# Variants of a minibinder against a bacterial cupin

The target is a bacterial Cupin 2 conserved barrel domain protein.

Target sequence: MSTFLADLPLAGTLIGTDFAGWTPELRAEFETHSHDGHVGSRLLAETPRARVWEIRLAPGERWHAHRHVLDYFWTAVTPGTSRQHTFDGTTREVSYAAGETRYFHFGPGEFLLHDIENVGAGELIFTTVEHLDGDNAPLDLS

Starting binder: MKRIQVYDLDLTKYFGLYLKMLETILDYHEGKNVSDEEFEKAVDDFSKFIKEKAREKAEELEAARQ

Every structure and every effect on binding described here comes from computation, and none has been measured.

Variant 1. I50V is strongly favored by the calculation over the starting design. In the binder's second helix, valine lies against target F73 and Y103 just as isoleucine does. Contacts shift along the first helix, where binder M21 reaches target V52, so the smaller side chain may let the helices settle differently. The mutation is kept.

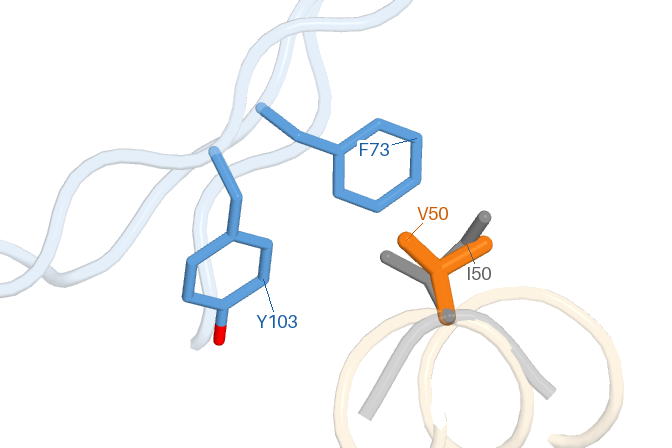
I50V beside target F73 and Y103, with the old side chain gray, the new one orange and target residues blue. In every panel, a dashed line is a polar contact in that particular model; a bond that most other predictions lack is treated as absent in the text.

Variant 2. The calculation strongly disfavors R3N+I25M relative to the best design so far. Binder N3, in the N-terminal loop, gains a backbone hydrogen bond to target E110. In the first helix, however, I25 touches target L44, A45 and V52, whereas methionine keeps only V52. That loss is the likelier cause, though the mutations are not separated.

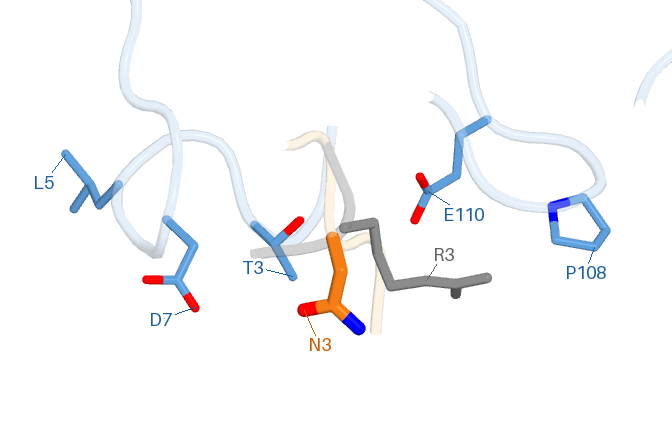
R3N near target D7, P108 and E110.

Variant 3. R3Y+I25P is also strongly disfavored. Position 3 again makes a backbone hydrogen bond to target E110, but binder P25 has no stable contact with the target. Proline lacks the amide hydrogen a helix needs, so it may distort the first helix as well as give up packing.

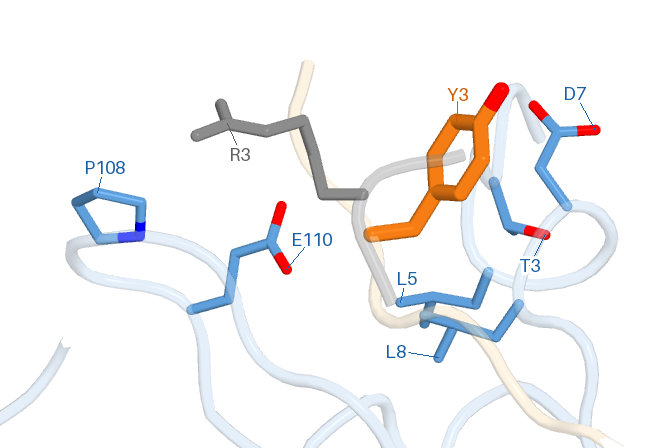
R3Y near target L8, P108 and E110.

Variant 4. Y7M, in the binder's strand, is strongly disfavored by the calculation. The backbone hydrogen bond to target Y103 survives, but the side chain no longer rests on that residue. Strand pairing alone seems insufficient here, and a flat ring probably covers the target tyrosine better than a flexible methionine.

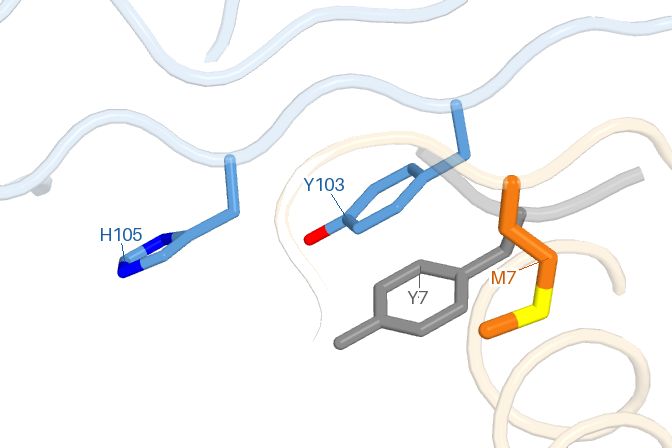
Y7M with target Y103 and H105.

Variant 5. The calculation disfavors D44A. From the binder's second helix, aspartate forms a salt bridge with target R49 and a hydrogen bond to target T47. Alanine can make neither, which plausibly accounts for the result.

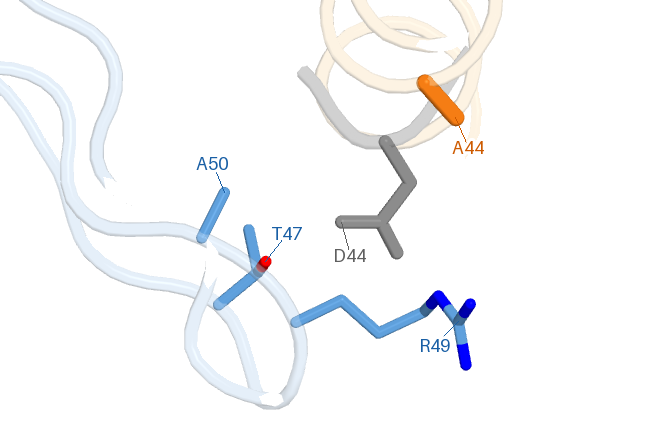
D44A with target T47, R49 and A50.

Variant 6. R3G+Y18F is favored and becomes the best design so far. Binder position 3 only grazes target E110, before and after. In the first helix, Y18 hydrogen-bonds to target T127; phenylalanine gives up that bond but stays against T127 and adds target T75 and V77. This patch may prefer a wholly nonpolar ring, although the glycine could also contribute.

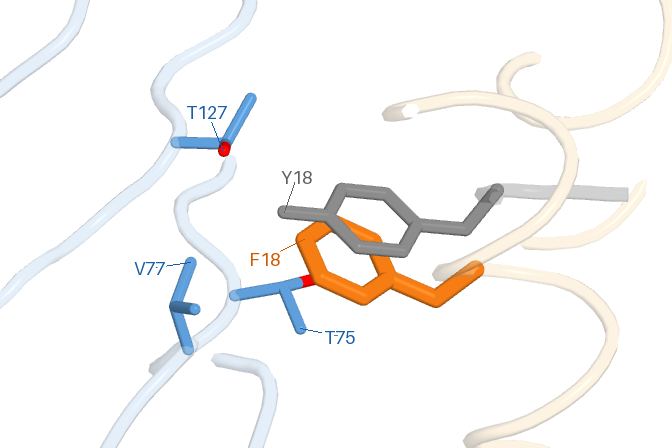
Y18F with target T75, V77 and T127.

Variant 7. L11K comes out strongly disfavored. Leucine, in the loop after the binder's strand, leans on target T101, while lysine finds no lasting partner. A charged side chain is presumably a poor substitute in this small nonpolar contact.

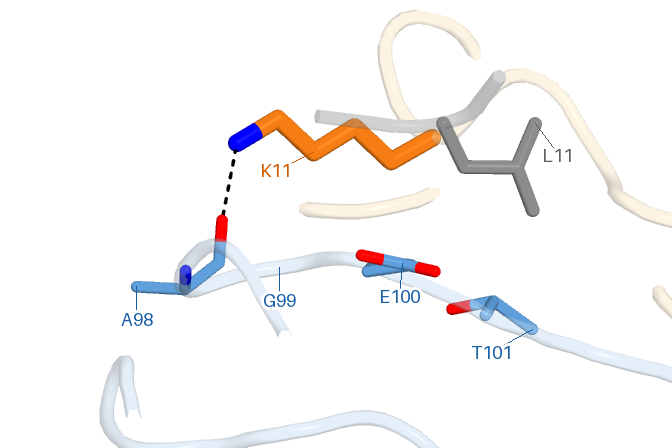
L11K beside target A98, G99, E100 and T101.

Variant 8. D8E+L22W is disfavored by the calculation. On the binder's strand, glutamate preserves the salt bridge to target R102 but brings its charge close to target E100. In the first helix, tryptophan keeps the leucine's contact with target V77 and loses target T127. Charge repulsion, excess bulk or both could be responsible.

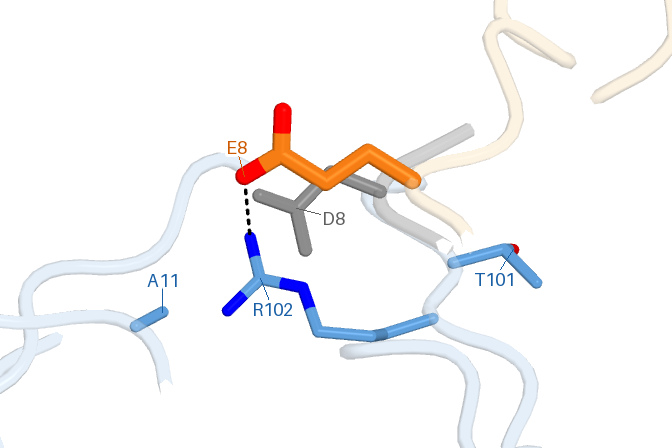
D8E with target A11, T101 and R102.

Variant 9. The calculation favors I25V, and it is carried forward. Both side chains sit against target L44 and V52, so the contacts do not explain the gain. Given the methionine and proline variants, a compact, branched side chain may simply fit this part of the first helix best.

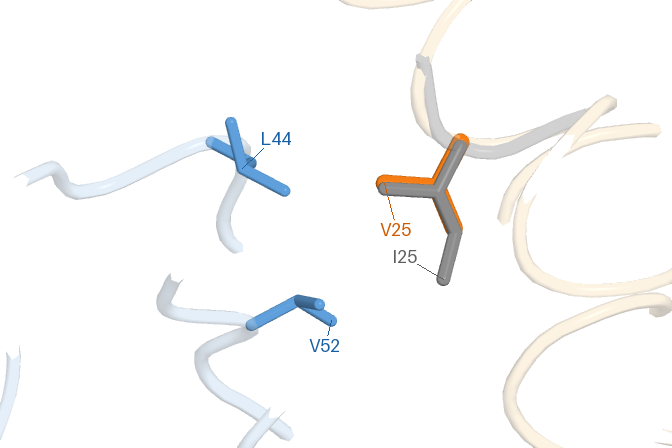
I25V with target L44 and V52.

Variant 10. V6A+K51R is neither favored nor disfavored, and is not kept. In the second helix, arginine retains the lysine's packing on target Y103 and H131, adding a hydrogen bond to Y103 and salt bridges to target D71 and D133. On the strand, alanine keeps target P9 and F104 but loses R102, and binder Y7 loses its packing on target Y103. Gains and losses may cancel.

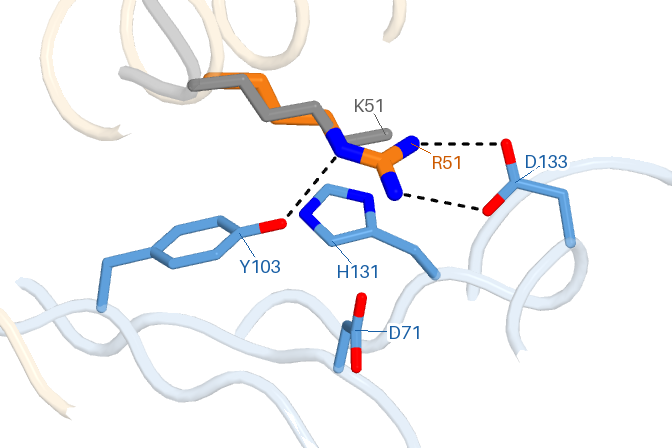
K51R among target D71, Y103, H131 and D133.

Variant 11. F46L is strongly disfavored by the calculation. Leucine still reaches target F73 from the second helix, so the quality of that contact may be what matters, with two aromatic rings sharing more surface. Binder T12 and Y28 also lose contacts, suggesting a wider change in fit.

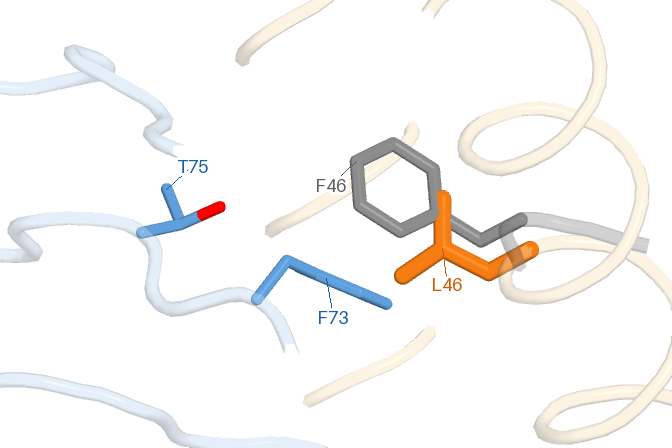
F46L with target F73 and T75.

Variant 12. The calculation is essentially indifferent to Q5R, so glutamine stays. Either residue pairs its backbone with target H105 and lies against it. This strand position appears to tolerate a long polar side chain with or without a positive charge.

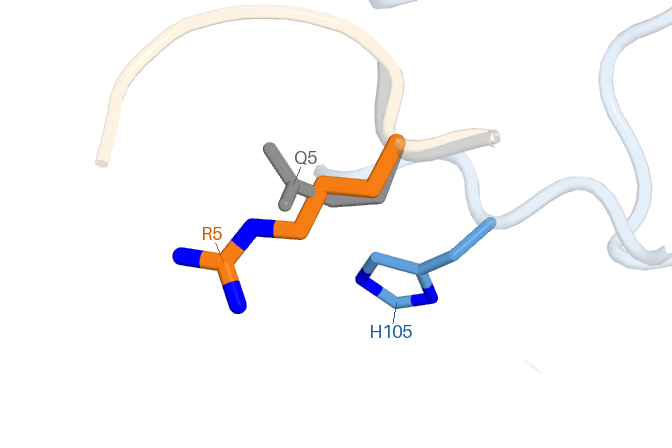
Q5R beside target H105.

Variant 13. I4R+H29R is disfavored. Binder I4 nestles against target P9, F106 and E110, with a backbone hydrogen bond to E110, whereas arginine only brushes P9. In the first helix, R29 keeps the histidine's contacts with target L44 and adds a hydrogen bond to the backbone of target L43, but approaches the positive target R42. Lost packing and repulsion may outweigh the extra bond.

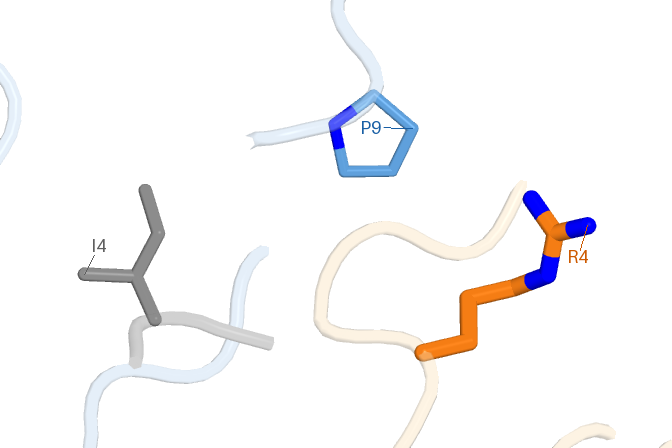
I4R near target P9, with the old binder superposed on the new pose.

Variant 14. The calculation strongly disfavors E40W+F46V, both in the second helix. Tryptophan trades the glutamate's contact with target T47 and salt bridge to R49 for a contact with target P48. Valine scarcely reaches target F73. Since F46L alone is so costly, losing the ring at binder position 46 is probably much of the problem.

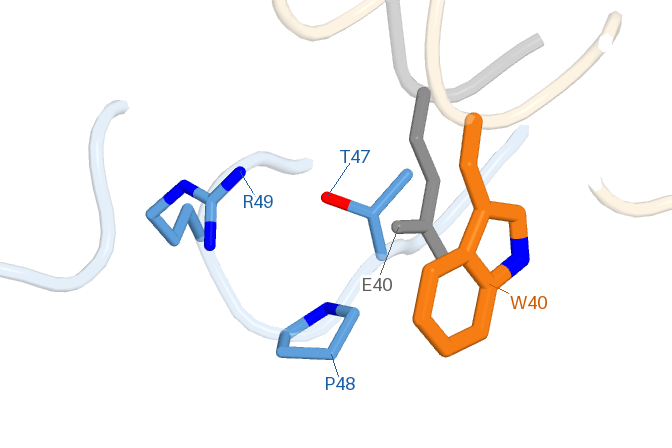
E40W with target T47, P48 and R49.

Variant 15. E40Q leaves the prediction about where it is and is not adopted. Glutamine stays against target T47 but cannot form the salt bridge with target R49. That bridge therefore seems dispensable, unlike the polar contacts of binder D44.

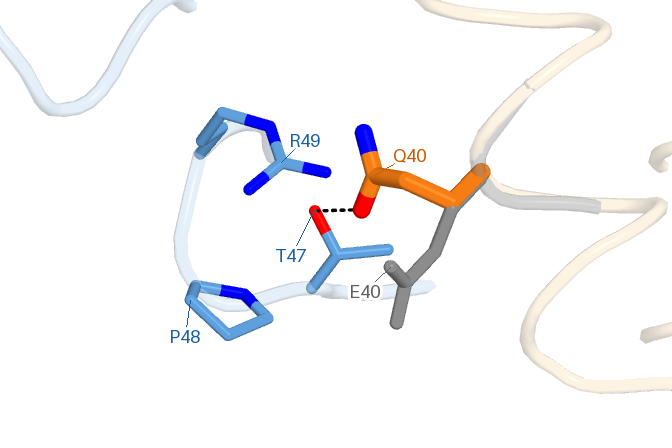
E40Q with target T47, P48 and R49.

Variant 16. F18V is strongly disfavored by the calculation. The ring spans target T75, V77 and T127, while valine reaches only T75, and binder L22 also loses target T127. Trimming to valine, favored at binder positions 25 and 50, apparently leaves too much of this broad patch uncovered.

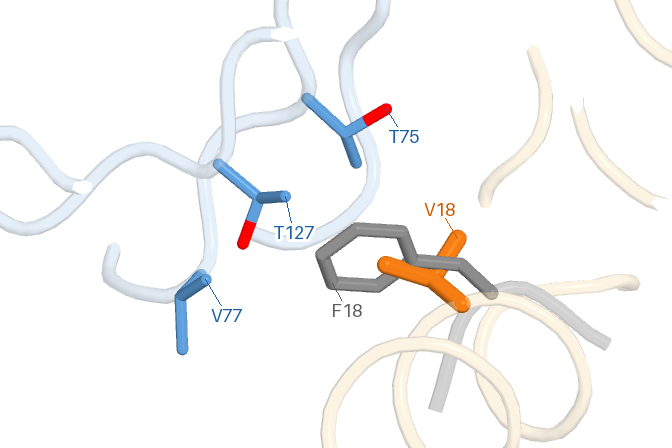
F18V with target T75, V77 and T127.

Variant 17. I4V+V43M proves strongly disfavored. Binder V4 exchanges target P9 for L8 while keeping F106 and E110, and in the second helix M43 adds target A50 to the existing contact with V52. Binder D8 and Y28 lose packing, and D8 nears the like-charged target E100. These modest changes do not readily explain so large a penalty, though methionine may crowd its site.

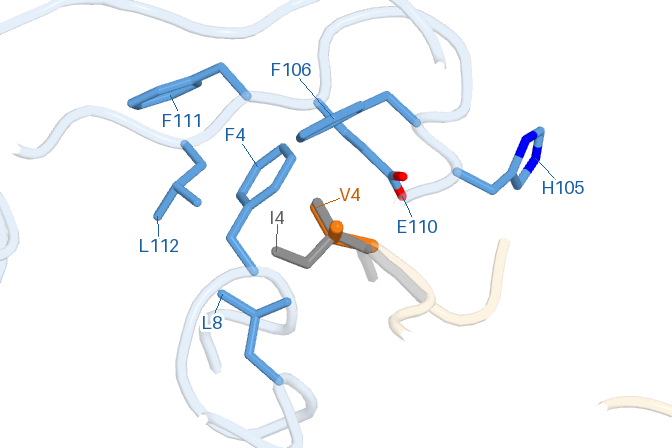
I4V near target L8, F106 and E110.

Variant 18. The calculation strongly disfavors Q5F+L9Q. Binder Q5 and L9 pair their backbones with target H105 and T101, respectively, and neither replacement holds a stable contact. The binder shifts on the target, and its I4 and V6 lose packing too. The strand seems to come unseated, but which mutation drives this is unresolved.

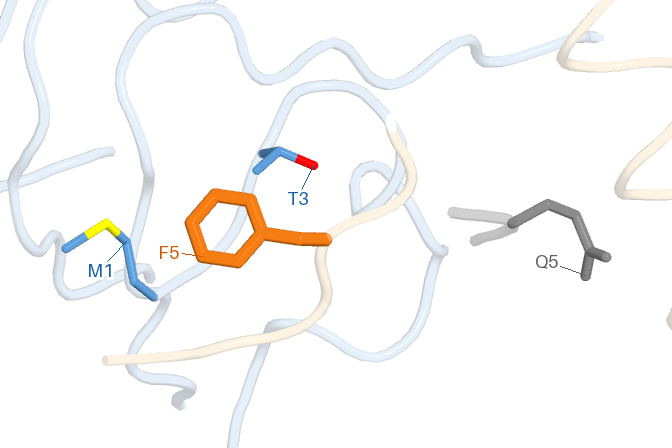
Q5F with target M1 and T3, the old binder overlaid on the new pose.

Variant 19. F39L+E40S is favored by the calculation, and both second-helix mutations are kept. Leucine touches target A45 and T47 as phenylalanine does, while serine gives up the salt bridge to target R49 and only skims T47, P48 and R49. No new packing explains the gain; smaller side chains may let the helix sit more comfortably against this turn.

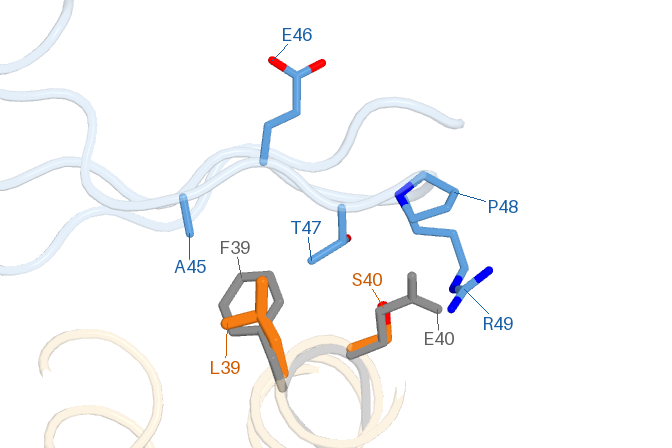
F39L+E40S beside target A45, E46, T47, P48 and R49.

The best design overall is variant 19, which carries R3G+Y18F+I25V+F39L+E40S+I50V. It is strongly favored over the start, and its interface is predicted with confidence.

Final binder: MKGIQVYDLDLTKYFGLFLKMLETVLDYHEGKNVSDEELSKAVDDFSKFVKEKAREKAEELEAARQ

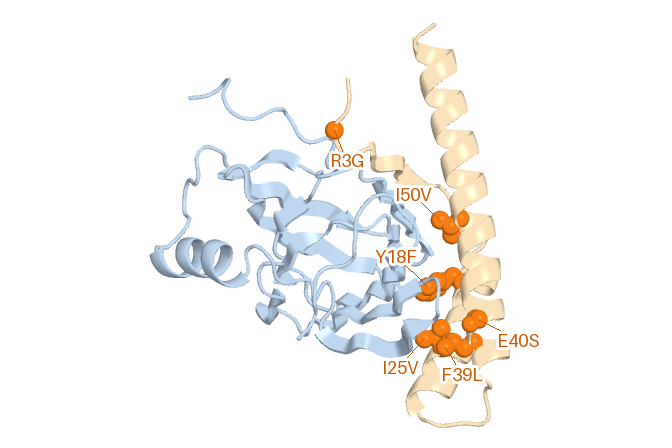
The final complex, with the target pale blue, the binder pale orange and side chains that differ from the start as orange spheres.

Against this target, the predictions favor a paired strand backed by two helices with closely fitted nonpolar side chains. Binder Q5, Y7 and L9 hydrogen-bond to the backbone of target H105, Y103 and T101. Binder position 7 does better with its aromatic ring, and the flanking I4 and L11 are best left hydrophobic.

On the helices, the preferred size depends on the site. The calculation favors phenylalanine at binder position 18, over target T75, V77 and T127, and at 46, against target F73. It prefers valine at 25, against target L44 and V52, and at 50, also against F73, and it favors the smaller pair L39 and S40 beside target T47. Among polar contacts, the bridge from binder D44 to target R49 appears worth keeping, whereas binder position 40 needs no charge. The predictions argue against shrinking the rings at binder positions 7, 18 and 46, charging the hydrophobic loop contacts, putting proline in the first helix or disturbing the strand pairing.